The target was a DUF4031 domain-containing protein from Pseudomonadota.

Target sequence: MTVYVDTMRAPFRGMVMCHMVADTSEELLAMADRIGVARRWIQKAGTAHEHFDISLSKRQLAVAAGAVEIDRRRLAQLLRAKQHTISARKADTRPS

Starting minibinder sequence: MTEEELEREVDRLTQEAFRKVAKKAERRGAAIAASGASGLPEDELAMRIAGEGFWEITPIVLVHIDDPRLIIRELRRAIRELEAN

Backbone model:
């Protein structure tokens, strides 16, 4: 189970930002704690798109802590897989 | 356009969209802070608004990863909307 950082380079106030995602919410929040990103910055919590926007300096810390670098195609695949997992759980909980 | 030209155009438009998101976020964060409508500092407001805007752009590229012509069309639409607001 893994935390990922993408190749987005969004300029913001002299920083460059990227996305950080994970296989589970618990792993994502644990990595945020580890690299000093407050949990309140989480975006899209509880959805397949939950993530943090992090600076390149925080990205470097995440990679040093075991995060895997991924490109756009790998990120697209990851998000599709997470959506399928969420959809399967919703189907499993529906009344018959 | 060749596939190489399409990829370069996707990259160019994505960067343009991110720059416009960032500028709009700074403008809106400053306005909200000046109004006193939020208790959050201006830099936190701007960063929250920027993050929301970055994730309006990123899914365009990811959802349509295999159709760069569609990506280009949708990025141009998003950029026009950012310029209008």
């Amino acid at each position: 189970m893994t935390v990922y950082v993408d190749t987005m380079r969004a300029p913001f106030r002299g920083m460059v930002m990227c996305h950080m995602v994970a296989d589970t919410s618990e792993e994502l929040l644990a990595m945020a704690d580890r690299i000093g990103v407050a949990r309140r910055w989480i975006q899209k919590a509880g959805t397949a798109h939950e993530h943090f926007d992090i600076s390149l300096s925080k990205r470097q810390l995440a990679v040093a802590a075991g995060a895997v670098e991924i490109d756009r195609r790998r990120l697209a695949q990851l998000l599709r897989a997470k959506q399928h997992t969420i959809s399967a759980r919703k189907a499993d909980t529906r009344p018959s | 356009m060749t596939e190489e030209e399409l990829e370069r155009e996707v990259d160019r438009l994505t960067q343009e969209a991110f720059r416009k998101v960032a500028k709009k976020a700074e403008r809106r964060g400053a306005a909200i802070a000046a109004s006193g409508a939020s208790g959050l500092p201006e830099d936190e407001l701007a960063m929250r608004i920027a993050g929301e805007g970055f994730w309006e752009i990123t899914p365009i590229v990811l959802v349509h990863i295999d159709d760069p012509r569609l990506i280009i069309r949708e990025l141009r639409r998003a950029i026009r909307e950012l310029e209008a607001n």

All structures and binding outcomes described here were predicted computationally, and none was measured experimentally.

## Variant 1: Val10Ile

With the starting design as the parent sequence, Val10 in helix 1 of the binder, which only grazed target Arg72, was replaced by isoleucine. The predicted binding outcome, relative to the parent, was essentially a draw. Ile10 made the same marginal contact, suggesting that the extra methylene group found little to engage. The parent was retained.

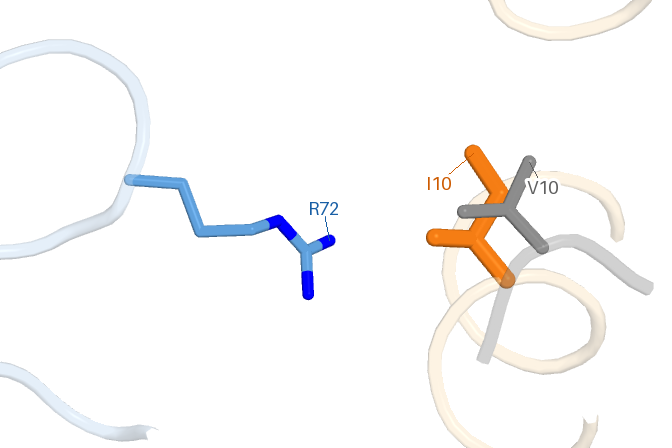
Val10Ile beside target Arg72, with the old side chain in gray, the new one in orange and the target residue in blue. Throughout, dashed lines are the polar contacts of just the one model drawn; the text counts only contacts that most of the models share.

## Variant 2: Glu44Leu

Glu44, in binder helix 2, formed a salt bridge with target Arg40 and rested against target Trp41. With leucine in its place, the modelled grip on the target loosened. Leu44 kept the tryptophan contact but could not pair with the arginine. A new salt bridge between binder Asp43 and target Arg13 apparently did not compensate, and the replacement was discarded.

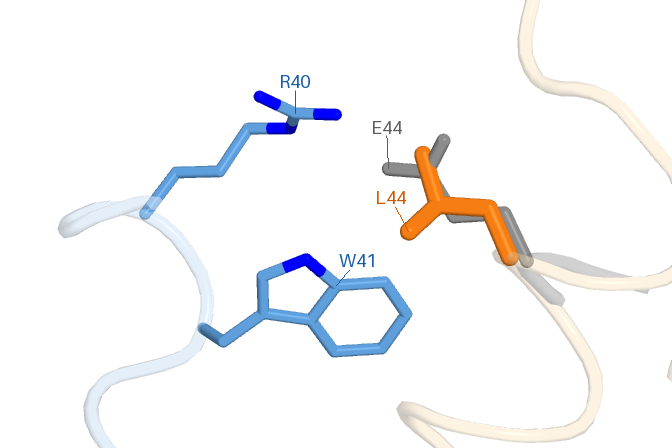
Glu44Leu with target Arg40 and Trp41.

## Variant 3: Glu26Tyr

Tyrosine was substituted for Glu26 in binder helix 1, which lay against target Arg13 and paired with its charge. The change decreased the binder's predicted affinity. Tyr26 still lay against Arg13, but the salt bridge was gone, as was that from binder Glu42 to the same arginine. Surface contact seemed a poor substitute for complementary charge here, and Glu26 was kept.

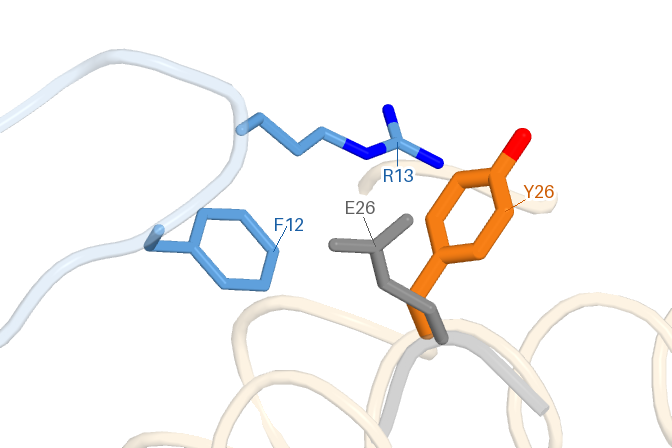
Glu26Tyr with target Phe12 and Arg13.

## Variant 4: His64Thr

His64, in binder helix 2, had no persistent contact with the target and was replaced by threonine. This variant was predicted to bind far more loosely than the parent sequence and was dropped. Thr64 was likewise unengaged, yet binder Asp11 lost its salt bridge to target Arg72, and binder Thr58 its hydrogen bond to target His19. The effect was presumably indirect, perhaps because β-branched threonine disturbed the end of the helix.

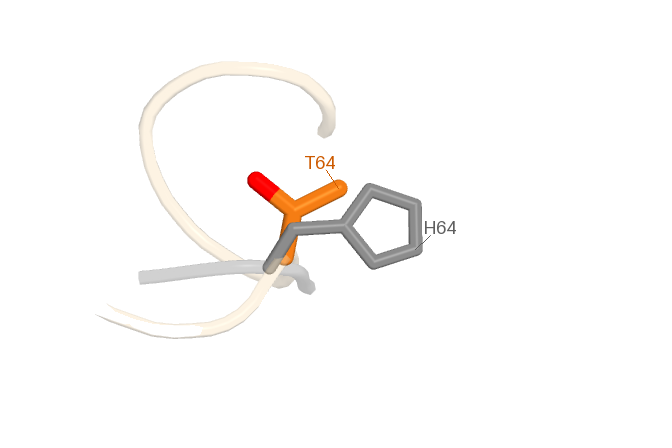
His64Thr, with no target residue near enough to be drawn.

## Variant 5: Phe18Leu

Phe18, in binder helix 1, sat against target Met8, Arg9 and Ala10. Once leucine occupied this position, the computed affinity was lower. Leu18 reached Met8 and Ala10 but not Arg9, and binder Thr58 no longer nestled against target His19. The broader aromatic ring probably covered this stretch of the target more fully, and it was retained.

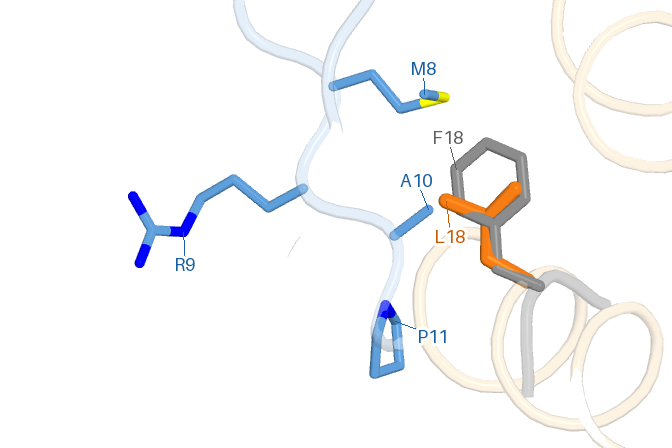
Phe18Leu with target Met8, Arg9, Ala10 and Pro11.

## Variant 6: Arg48Asp

Arg48, in binder helix 2, leaned on target Trp41 while lying close to the like charge of target Arg40. The predicted outcome of reversing its charge with aspartate was a loss against the parent sequence. Asp48 only brushed target Trp41 and Gln43 and formed no salt bridge with Arg40. The long arginine side chain may have contributed more against the indole ring than it cost in repulsion. The variant was set aside.

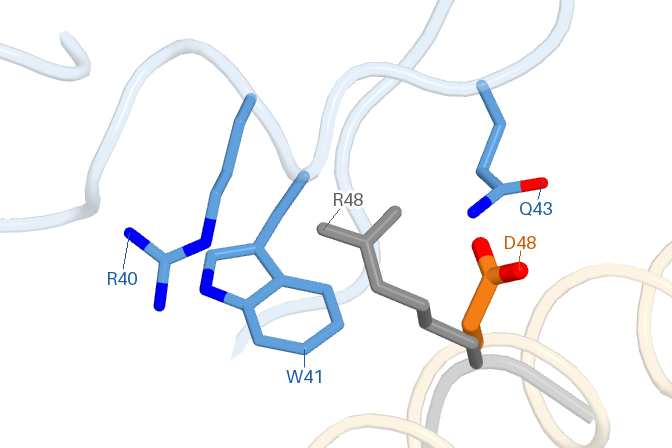
Arg48Asp with target Arg40, Trp41 and Gln43.

## Variant 7: Asp11Tyr

Asp11, in binder helix 1, formed a salt bridge with target Arg72 and was exchanged for tyrosine. The variant's predicted hold on the target weakened greatly. Tyr11 made only glancing contact with target Arg9 and Arg72, so a charge pair had apparently been surrendered with almost no packing in return. The aspartate stayed.

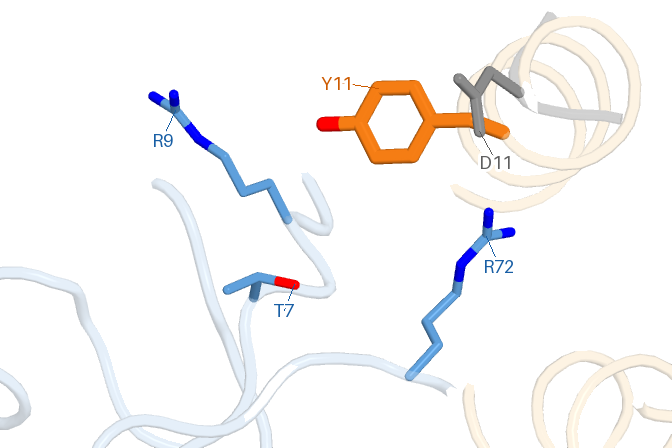
Asp11Tyr with target Thr7, Arg9 and Arg72.

## Variant 8: Phe54Tyr

Phe54, in binder helix 2, made nonpolar contact with target Ala10 and Met17. Replacing it with tyrosine sharply decreased the expected affinity. Tyr54 lay against target Asp53 instead, and the hydrogen bond from binder Thr58 to target His19 disappeared. The added hydroxyl was probably difficult to accommodate in a site suited to a purely hydrophobic ring, and the parent was unchanged.

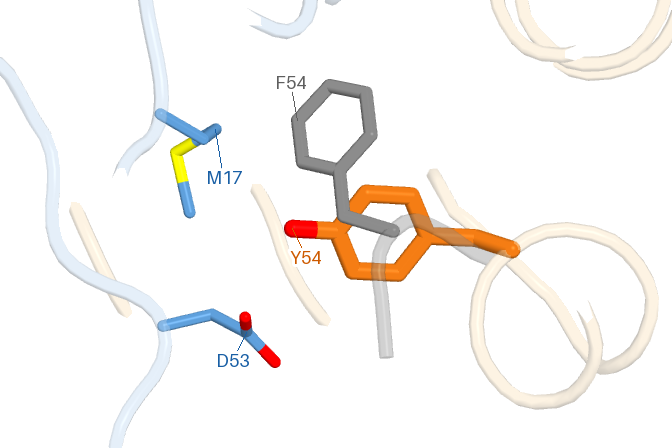
Phe54Tyr with target Met17 and Asp53, the old binder superimposed on the new pose.

## Variant 9: Ala22Leu

Ala22, in binder helix 1, scarcely reached target Pro11 and Phe12 and was enlarged to leucine. The variant was modelled as binding much more loosely than the parent sequence and was rejected. Leu22 did pack against both residues, and binder Phe18 gained contact with Pro11, but binder Thr58 lost its hydrogen bond to target His19. Extra bulk may have kept the wider interface from seating properly, despite the local gains.

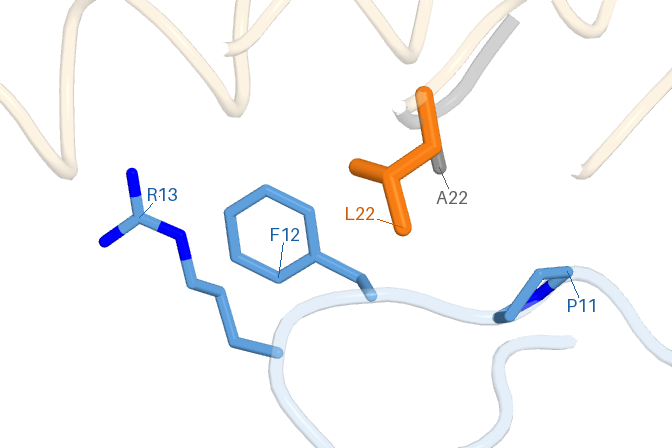
Ala22Leu with target Pro11, Phe12 and Arg13.

## Variant 10: Arg48Ile

Binder Arg48, which rested on target Trp41 near target Arg40, was next replaced by isoleucine. With this residue in the sequence, predicted affinity was lower. Ile48 preserved contact with Trp41 and removed the like-charge pairing, so the contacts did not readily explain the result. Isoleucine and aspartate may both have lacked the reach and flat cationic group with which arginine can engage an aromatic ring. Arg48 was again retained.

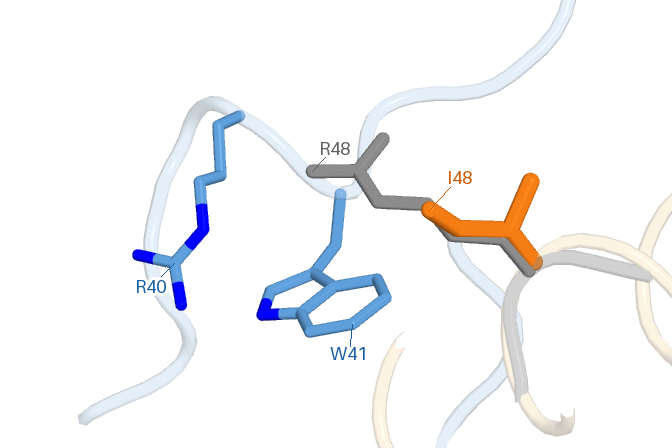
Arg48Ile with target Arg40 and Trp41.

## Variant 11: Asp66Thr

Threonine replaced Asp66, a binder loop residue that formed a salt bridge with target Arg73. Compared with the parent sequence, the computed outcome was a large loss of binding. Thr66 merely skimmed target Arg80, and binder Val61 lost contact with target Arg72. The charge pair had probably anchored this end of the interface, and the replacement was not carried forward.

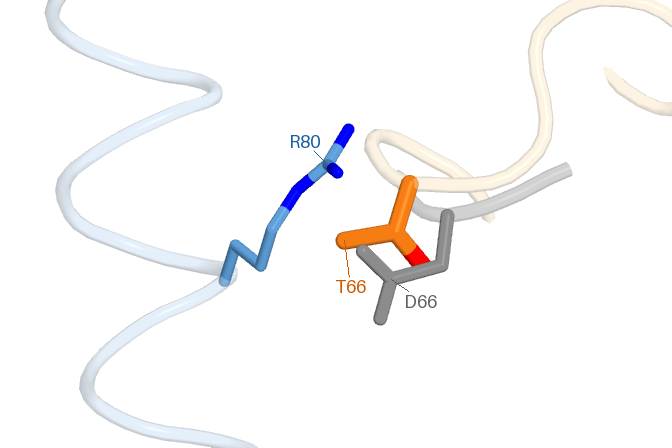
Asp66Thr with target Arg80, the old binder superimposed on the new pose.

## Variant 12: Phe54Ser

Binder Phe54, whose ring met target Ala10 and Met17, was reduced to serine. The predicted grip slackened severely, and the variant was discarded. The binder could not be placed reliably on the target, so no new contacts could be assigned. Taken with the tyrosine variant, the result suggested that this site needed a large side chain free of polar groups.

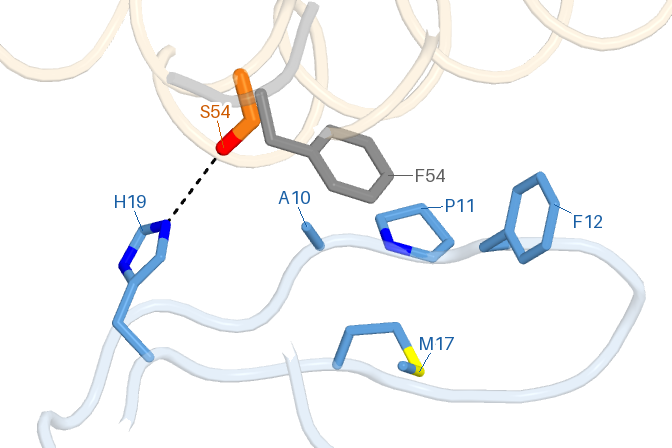
Phe54Ser with target Ala10, Pro11, Phe12, Met17 and His19.

## Variant 13: Ala22Ile

Isoleucine was introduced at binder Ala22, which lay at the edge of contact with target Pro11 and Phe12. The change greatly reduced the binder's computed affinity. No trustworthy arrangement of the complex emerged, leaving the contacts unknown. Since leucine had fared similarly, limited room was a more likely cause than the particular branching of the side chain. Alanine was kept.

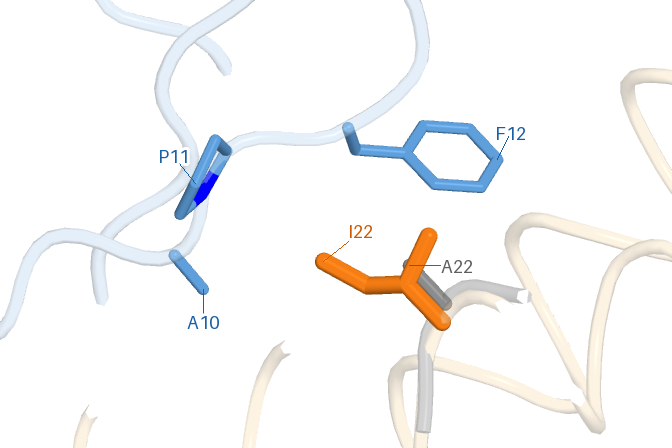
Ala22Ile with target Ala10, Pro11 and Phe12.

## Variant 14: Pro59Arg

Pro59, within binder helix 2, made no consistent contact with the target and was replaced by arginine. This variant was predicted to bind far more tightly and became the new parent sequence. Arg59 settled against target His49, while the hydrogen bond between binder Thr58 and target His19 was lost, so that bond was evidently dispensable in this setting. The gain may have come from the new contact, from relieving the helix of a proline, which cannot donate a backbone hydrogen bond, or from both.

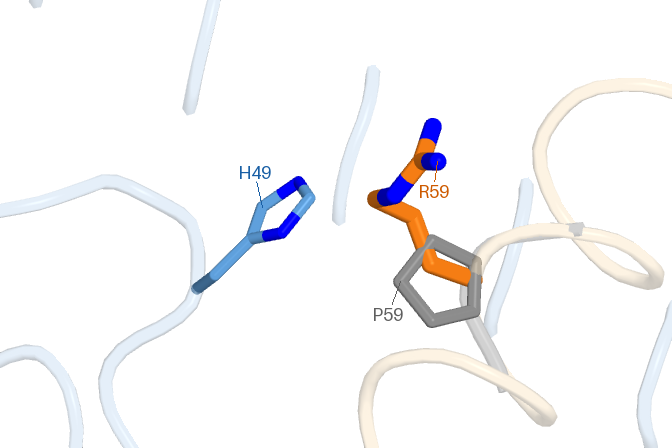
Pro59Arg with target His49.

## Variant 15: Glu42Asp

In the parent now carrying Arg59, Glu42 of helix 2, a salt-bridge partner of target Arg13, was shortened to aspartate. Once this replacement was present, the expected affinity fell. Asp42 carried the same charge but hardly reached Arg13, suggesting that the pairing depended on the length of glutamate as well. The variant was not adopted.

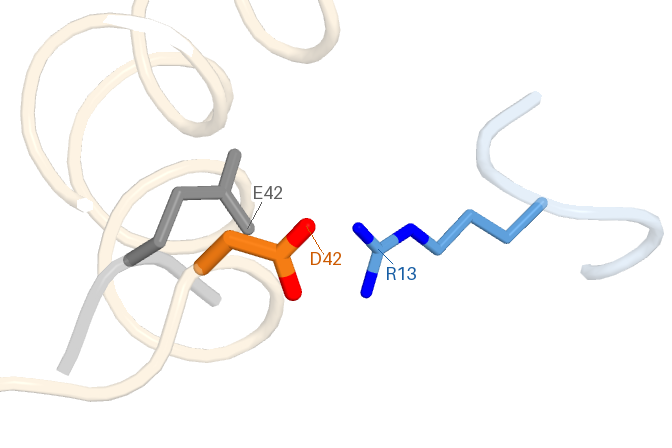
Glu42Asp with target Arg13.

## Variant 16: Leu62Tyr

Leu62, in binder helix 2, fitted against the helical target residues Arg72, Leu75 and Ala76. The predicted outcome of replacing it with tyrosine was a heavy loss relative to the parent sequence. Tyr62 contacted target His49, Ala76 and Leu79 and hydrogen-bonded to His49. Meanwhile, binder Trp55 lost its own hydrogen bond to that histidine, and binder Arg59 its packing there. The tyrosine appeared to compete with its neighbours for a partner, and leucine was retained.

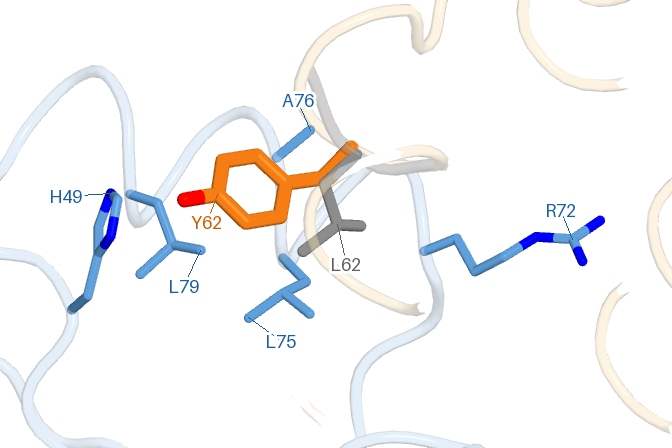
Leu62Tyr with target His49, Arg72, Leu75, Ala76 and Leu79.

## Variant 17: Trp55Tyr

Trp55, in binder helix 2, lay among target His19, Lys44, His49, His51 and Leu79 and hydrogen-bonded to His49. With tyrosine substituted, the modelled hold on the target loosened. Tyr55 preserved these interactions except that with Leu79, and binder Glu42 lost its salt bridge to target Arg13. The larger indole probably filled the site more completely, and it remained in the parent.

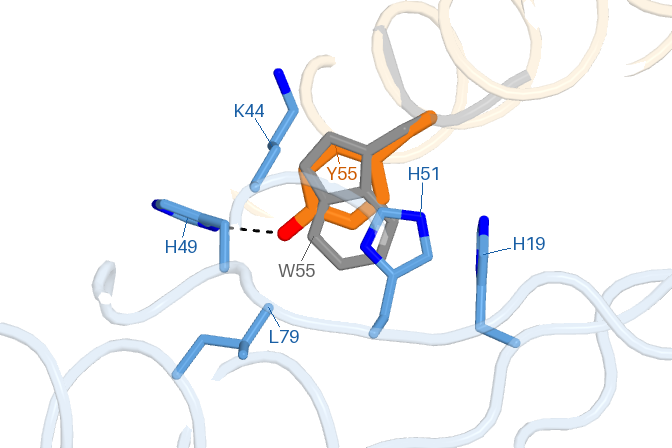
Trp55Tyr with target His19, Lys44, His49, His51 and Leu79.

## Variant 18: Val61Trp

Val61, in binder helix 2, abutted target Arg72 and was replaced by tryptophan. The change lowered the predicted affinity and was discarded. Trp61 reached target Leu75 as well as Arg72, while binder Leu62 exchanged its contact with Arg72 for one with target Leu79. The bulky ring may have displaced its neighbour from a more favorable position.

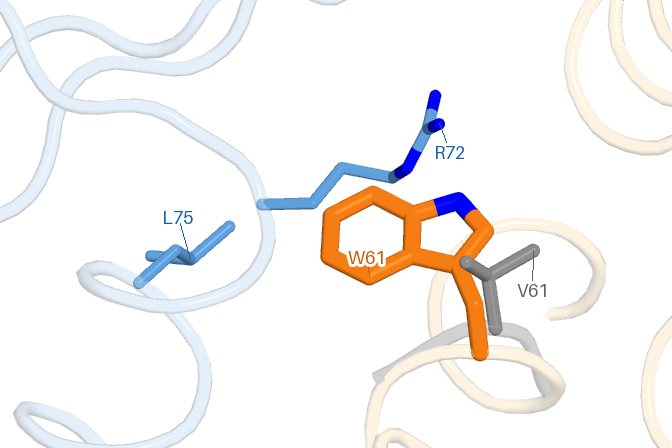
Val61Trp with target Arg72 and Leu75.

## Variant 19: Ala50Phe

Ala50, in binder helix 2, rested against target Phe12 and was enlarged to phenylalanine. The variant was predicted to bind more tightly than the parent sequence and was carried forward. Phe50 contacted target Ala10 and Met17 in addition to Phe12. One helical turn away, binder Phe54 gave up contact with Phe12 and gained target Cys18, His19 and Asp53. The new ring probably filled spare hydrophobic space, letting the neighbouring phenylalanines cover more of the target's strands.

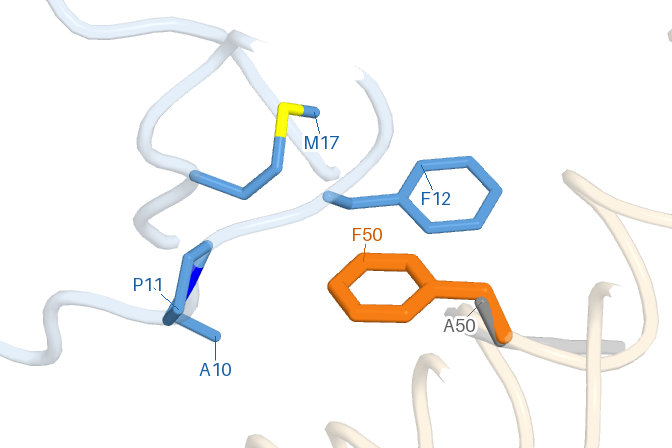
Ala50Phe with target Ala10, Pro11, Phe12 and Met17.

## The resulting design and the target's preferences

The best design overall combined Pro59Arg and Ala50Phe and was predicted to bind far better than the starting design, with a confidently modelled interface.

Final sequence: MTEEELEREVDRLTQEAFRKVAKKAERRGAAIAASGASGLPEDELAMRIFGEGFWEITRIVLVHIDDPRLIIRELRRAIRELEAN

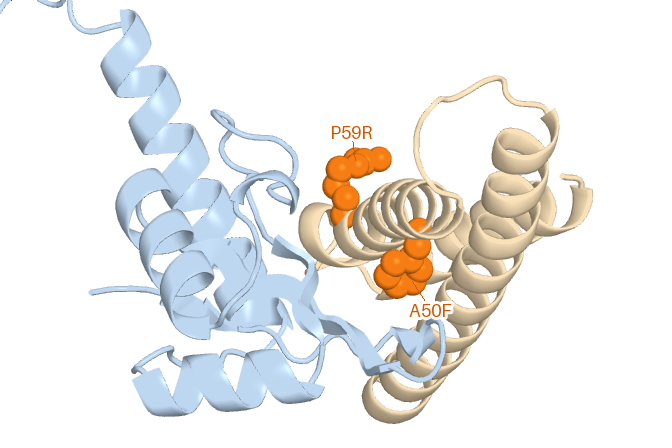
The final complex, with the target in pale blue, the binder in pale orange and the side chains that differ from the start as orange spheres.

The predictions favored an aromatic core on the binder: Phe18 against target Met8 to Ala10, Phe50 and Phe54 over the strands bearing target Ala10, Phe12 and Met17, and Trp55 among the target's histidines. Beside this core, they favored arginine over proline at binder position 59, next to target His49, and moderately sized aliphatic side chains at positions 61 and 62.

Around the core, the predictions favored acidic binder residues facing the target's arginines: Asp11 with Arg72, Asp66 with Arg73, Glu26 and Glu42 with Arg13, and Glu44 with Arg40. Among these, the replacements of Asp11 and Asp66 were the costliest, and position 42 appeared to need the reach of glutamate. Binder Arg48 was an exception, preferred against target Trp41 over both aspartate and isoleucine despite the nearby positive charge.

The binder changes to avoid, on these predictions, were removing those acids, shrinking Phe18 or Trp55, placing a polar group at position 54, and adding bulk at positions 22, 61 or 62, even where it created new contacts. Threonine at position 64 was also strongly disfavored, although that position made no lasting contact with the target. Added hydrophobic bulk was rewarded only at position 50, where the target's nonpolar surface appeared to have room for it.